The target is a phage XkdN-like protein, with this sequence: MDKDKSEVFKSFTNKAIKRFQEKKVRKYRTLHIPSLDENIKIRNLDYPEIVECTEIEDENDPNAADKYTIYLAVVEPNLKEVAQEMMNQGLIQTYPEVVNIFEMSEITEIATEIMKLSGVLGNKKVTVVEELKNS

The starting design is an 83-residue minibinder: SKRERLERRLQEIEDRFADLGFNFDFIVRSVGEITPDEEEAEDMLQQLLDQFEAAHRAAGGGMNPLRLFFLAMRLVREFRRRR

Backbone model:
Amino acid sequence: MDKDKSEVFKSFTNKAIKRFQEKKVRKYRTLHIPSLDENIKIRNLDYPEIVECTEIEDENDPNAADKYTIYLAVVEPNLKEVAQEMMNQGLIQTYPEVVNIFEMSEITEIATEIMKLSGVLGNKKVTVVEELKNS
Amino acid sequence: SKRERLERRLQEIEDRFADLGFNFDFIVRSVGEITPDEEEAEDMLQQLLDQFEAAHRAAGGGMNPLRLFFLAMRLVREFRRRR
Repeated sequence: MDKDKSEVFKSFTNKAIKRFQEKKVRKYRTLHIPSLDENIKIRNLDYPEIVECTEIEDENDPNAADKYTIYLAVVEPNLKEVAQEMMNQGLIQTYPEVVNIFEMSEITEIATEIMKLSGVLGNKKVTVVEELKNS
Repeated sequence: SKRERLERRLQEIEDRFADLGFNFDFIVRSVGEITPDEEEAEDMLQQLLDQFEAAHRAAGGGMNPLRLFFLAMRLVREFRRRR
């Protein structure tokens, strides 16, 4: 009794400690963008950032939330630096417009991968465990 | 009871959309942050699920999980504005 429950407690506690440490560390993923034949690196979003993305609306652009998600989460290349250069050349007028370098199908796919990395899509399910013993 | 029906409905929707990888936990959490009143939160969630299913059905069942997620959060925002 005491030993079995103590071992379960220690195992769960060690996993909980590791989980809290992992949640403080940003997650990253590299995506290949076919239209550009280039790679980008994305990071996960935290809860306030996800809420912010969901608040983006533009009646003239149904993909505005996707674009903002991408602008926020792409860490390589530095989209702010790319945007500055495009603004210097008169190609865009606002920083988030840099996201329009991606094709519309890519925009949705990139935003989906960001939300998967952020834990709101593609989650593993909690399951009921039937107790079947092996010796 | 109303709570038991909501829980069954949540389970049914999660099962239907399991292949798409949609996660309702974030949505339930967001509704809970609008109000601490459990009965009000259940009513909001019920209304959200009704509109979610209607929108998905109107799209012919082909709306992707990211679009469904943004729609659901838009509905959460509307509930917050009404308070």

The site is mostly helical, with a largely nonpolar surface formed by target residues Y47, I50, T54, A111, M115, V120 and L121, and the acidic E55, E57 and D66 alongside. The binder meets it with its second and fourth helices and a loop around its own G21 and N23. All structures here are computed, and every effect comes from a model's rating of the predicted interface rather than from measurement.

The first design carries F26D in binder helix 2 and is predicted to bind more weakly than the start. F26 rests against the target's Y47, I50 and V120, whereas the aspartate variant cannot be placed with confidence. A charge is probably unwelcome among those side chains. The start remains the template, meaning the best design so far, on which each new one is built.

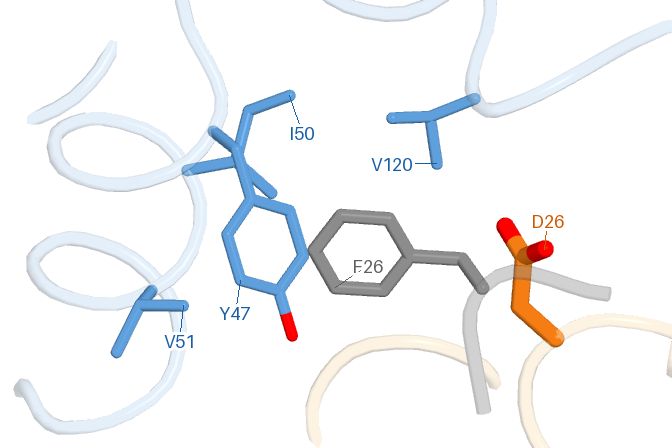
F26D beside target Y47, I50, V51 and V120, with the old side chain in gray, the new one in orange and target residues in blue. Here and below, any dashes link polar atoms that lie close in one sampled model; a bond that most other predictions lack is treated as absent in the text.

F69D, in helix 4, also gives weaker predicted binding. The original ring lies against the target's I50 and V120. The variant has no reliable pose, but the likely cost is trading a water-repelling ring for a carboxylate that prefers to stay solvated.

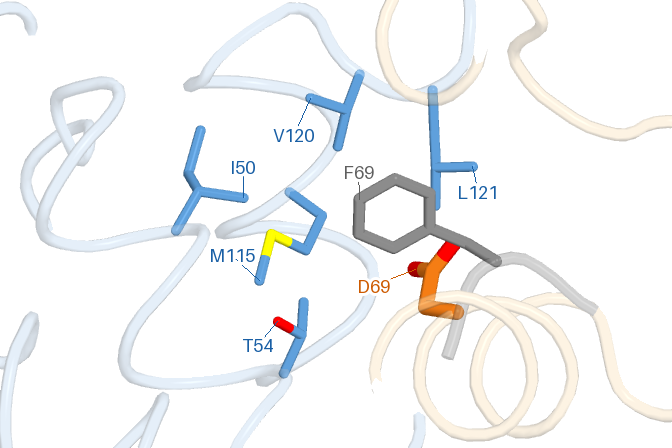
F69D laid onto the earlier pose, with target I50, T54, M115, V120 and L121.

With P65I and L66F together in helix 4, the binder is predicted to bind more weakly. In the template, P65 only grazes target L121, while L66 nestles among target A111, M115 and L121. A ring might crowd that spot, or losing proline might alter the helix, but the pose is uncertain and the two effects cannot be separated.

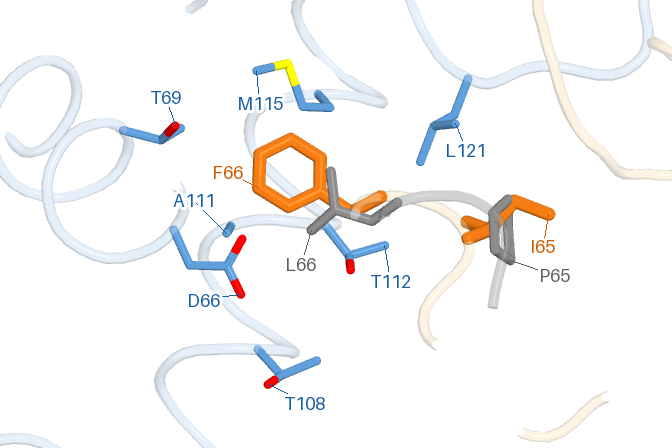
P65I and L66F near target T108, A111, T112, M115 and L121.

The loop replacement F22V is predicted to bind much more tightly, and this design becomes the template. F22 brushes target L121, and valine makes only glancing contact with V120 and L121. However, the pose shifts, and the binder's N23 gains a backbone-to-backbone hydrogen bond with target V120. The smaller, branched side chain may let the two loops line up better.

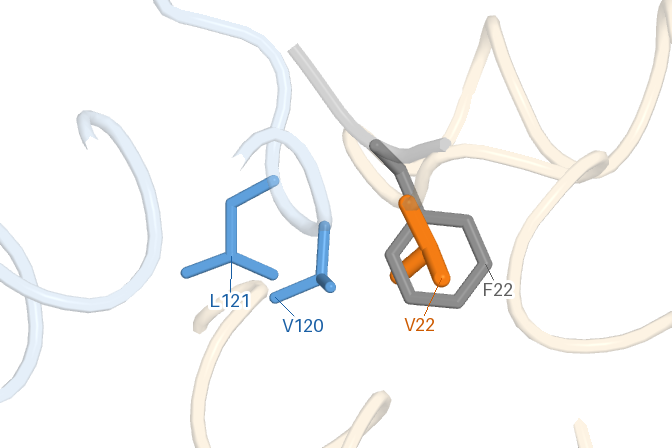
F22V with target V120 and L121, the old binder laid onto the new pose.

Predicted binding weakens sharply with V28P in helix 2. V28 has no lasting contact with the target, and the variant yields no dependable pose. Proline lacks the backbone NH that a helix uses for hydrogen bonding, so it plausibly distorts the segment that presents F26 and R29.

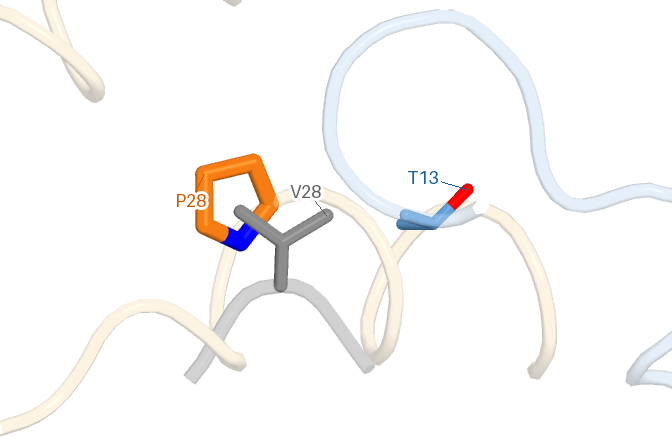
V28P laid onto the earlier pose, with target T13.

L48I, in helix 3, makes predicted binding much tighter and joins F22V in the template. Neither leucine nor isoleucine touches the target consistently, so the contacts do not explain the gain. A change in the binder's internal packing is one possibility.

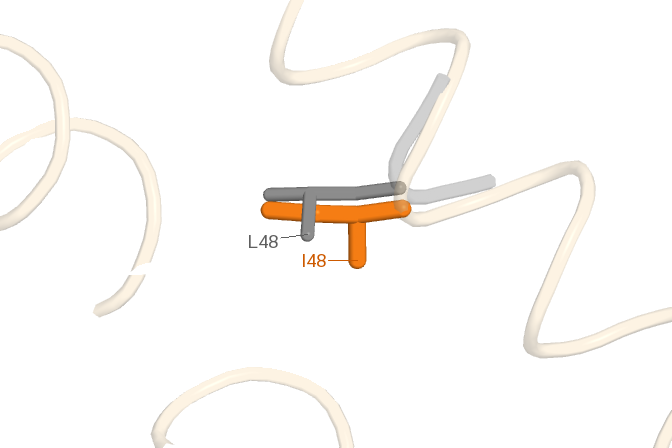
L48I, with the old binder laid onto the new pose and no target residue near enough to draw.

A design with F26L is expected to bind about as well as the template, which stays as it is. Leucine keeps the contacts with target Y47 and V120 and exchanges I50 for F20. The binder also shifts, bringing its R3 and E7 against target V8 and its L10 against target F12, with no net benefit. Position 26 apparently can do without an aromatic ring.

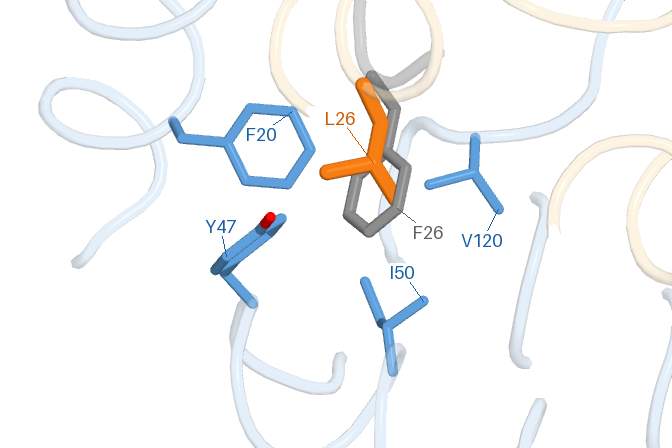
F26L with target F20, Y47, I50 and V120, the old binder laid onto the new pose.

Q11W, in helix 1, leaves predicted binding essentially unchanged and is not kept. Neither side chain settles against the target, so the large tryptophan presumably has nothing to add there.

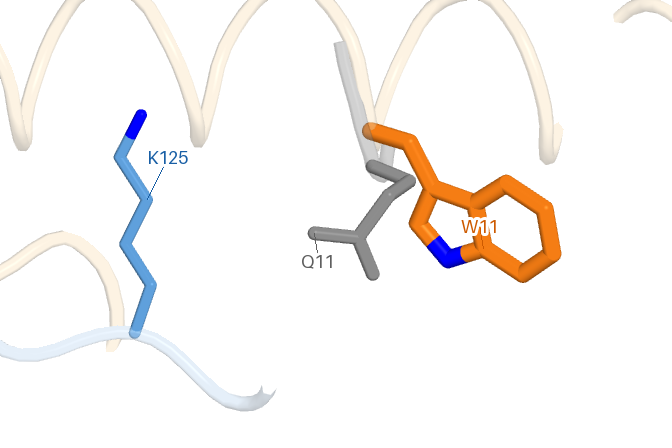
Q11W with target K125.

The F70S design is predicted to bind more weakly. From helix 4, F70 reaches the target's T54, A65 and M115. Serine holds none of these contacts, and the binder moves. It is probably too short and too polar to cover the surface that the ring buries.

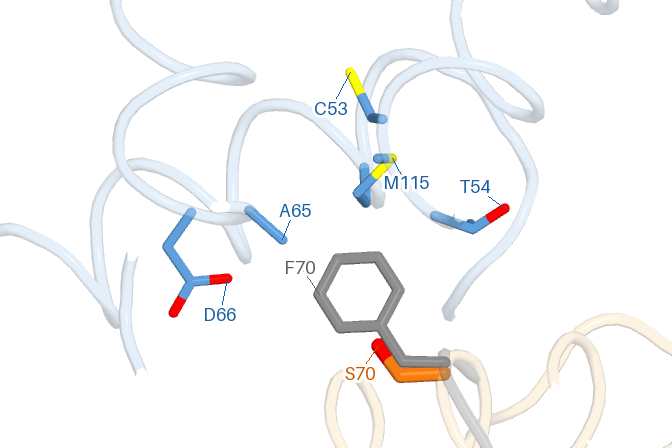
F70S with target C53, T54, A65, D66 and M115.

One turn along the same helix, M73Y gives far weaker predicted binding. Both side chains lean on target T54, but contacts change elsewhere. The binder's S30 and E33 lose their hydrogen bonds to target Y47, and its R77 comes away from target E55, although its N64 gains a hydrogen bond to target T112. A rigid ring may fit poorly where flexible methionine can adapt, disturbing the surrounding interface.

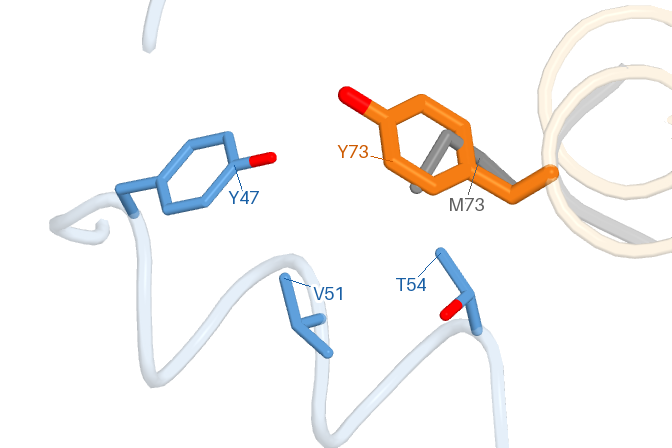
M73Y with target Y47, V51 and T54.

Combining F26V in helix 2 with F52V in helix 3 produces a design predicted to bind more tightly, and both replacements enter the template. V26 still touches target Y47 and I50 but no longer reaches V120, and the binder's N23 loses its hydrogen bond to the backbone of target G119. Position 52 makes no regular target contact before or after. These losses do not account for the improvement, and neither replacement can be credited alone.

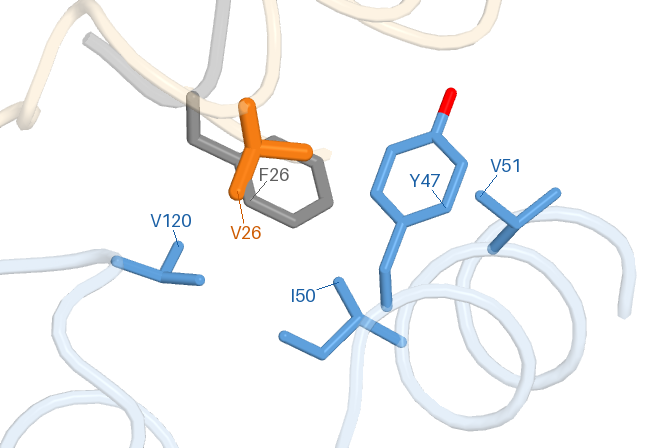
F26V with target Y47, I50, V51 and V120.

With R29D in helix 2, the binder is modelled to bind more weakly. Both residues contact target Y47, so the explanation may lie in the quality of that contact. Arginine offers a long chain and a positive group that suit an aromatic ring, while aspartate is short and negative.

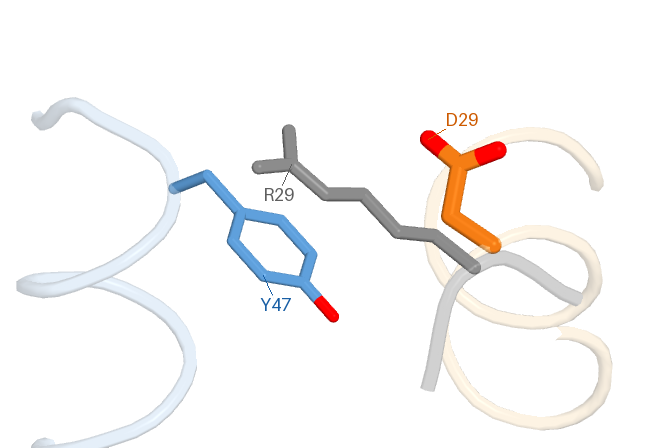
R29D with target Y47.

The helix 4 pair F69Y and M73R is predicted to bind much more weakly. Tyrosine keeps F69's target partners, now I50, T54, V120 and L121, and arginine still meets T54. Yet the pose changes, and binder V26 loses target Y47 and I50. New contacts from binder L10 and V28 to target F12, and the restored bond from N23 to target G119, do not compensate. Adding a hydroxyl and a charge to a mostly nonpolar interface may be costly, though either replacement could be responsible.

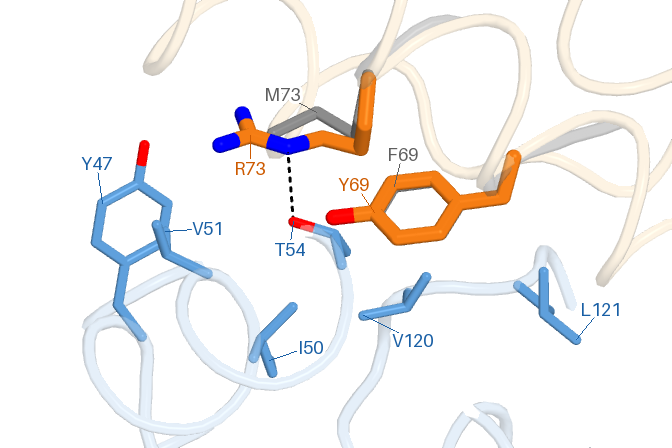
F69Y and M73R with target Y47, I50, T54, V120 and L121, the old binder laid onto the new pose.

F69M weakens predicted binding too. Methionine retains target L121 and picks up M115, but gives up I50, T54 and V120. Binder V26 also loses target I50, while N23 regains its bond to target G119. Being nonpolar seems insufficient here, perhaps because it takes a broad ring to span the target's helix and loop.

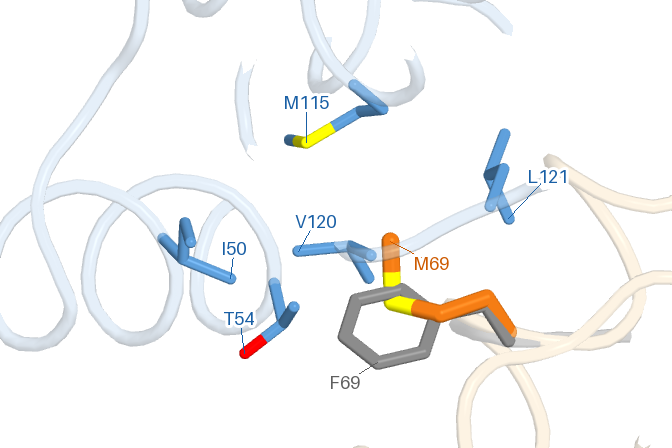
F69M with target I50, T54, M115, V120 and L121.

R67K, in helix 4, is predicted to bind about as tightly as the template, so arginine stays. Lysine preserves the salt bridge to target D66 and adds a hydrogen bond to target N63, while binder V26 slips off target I50. Either positive side chain appears to serve.

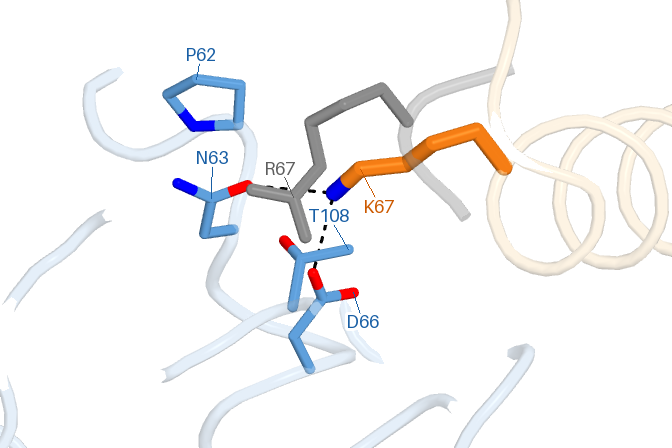
R67K with target P62, N63, D66 and T108.

Next door, L66P leads to much weaker predicted binding. Proline keeps target M115 and L121 and exchanges A111 for T112. The binder repositions, with its D25, V26 and R29 meeting target A16, F20 and I17, respectively. Proline probably fills leucine's place poorly and may also strain the helix backbone.

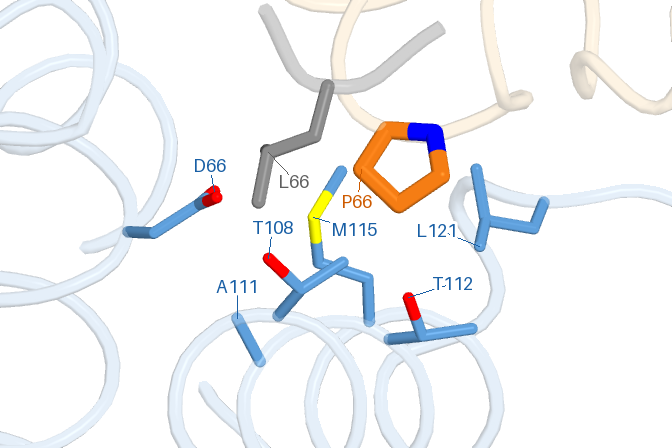
L66P with target T108, A111, T112, M115 and L121.

The highest-ranked design of the series carries F22V, F26V, L48I and F52V. It is predicted to bind much more tightly than the start, and its interface is modelled with confidence.

Its sequence is: SKRERLERRLQEIEDRFADLGVNFDVIVRSVGEITPDEEEAEDMLQQILDQVEAAHRAAGGGMNPLRLFFLAMRLVREFRRRR

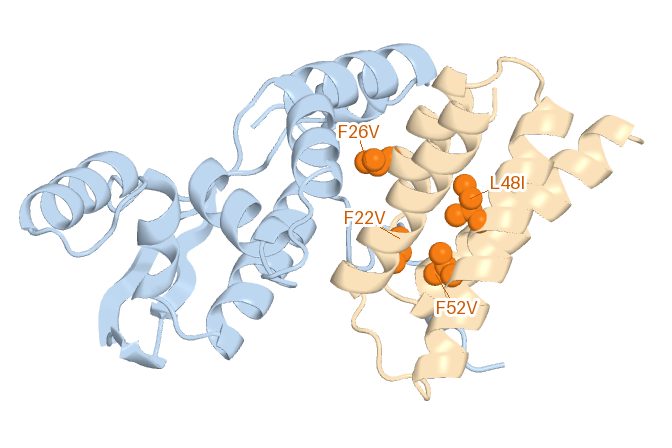
The whole final complex, with the target in pale blue, the binder in pale orange and the side chains that differ from the start as orange spheres.

For this target, the predictions favor a nonpolar face on binder helix 4: leucine at 66 against target A111, M115 and L121, phenylalanine at 69 across I50, T54, V120 and L121, another phenylalanine at 70 over T54, A65 and M115, and methionine at 73 on T54. Positive side chains border this face, with arginine or lysine at 67 pairing with target D66, and R77, which is never varied, pairing with target E57.

On helix 2, they favor a nonpolar residue at 26 and arginine over aspartate at 29, both against target Y47, which also forms hydrogen bonds with binder S30 and E33. In the loop, valine is preferred to phenylalanine at 22, with binder G21 and N23 bonding to the backbone of target G122 and V120. Away from the interface, isoleucine is preferred at 48, and valine at 52 is supported only together with V26. The predictions argue against aspartate at 26, 29 or 69, proline at 28 or 66, giving up the rings at 69 and 70, and tyrosine at 73, as well as the pairings of P65I with L66F and F69Y with M73R.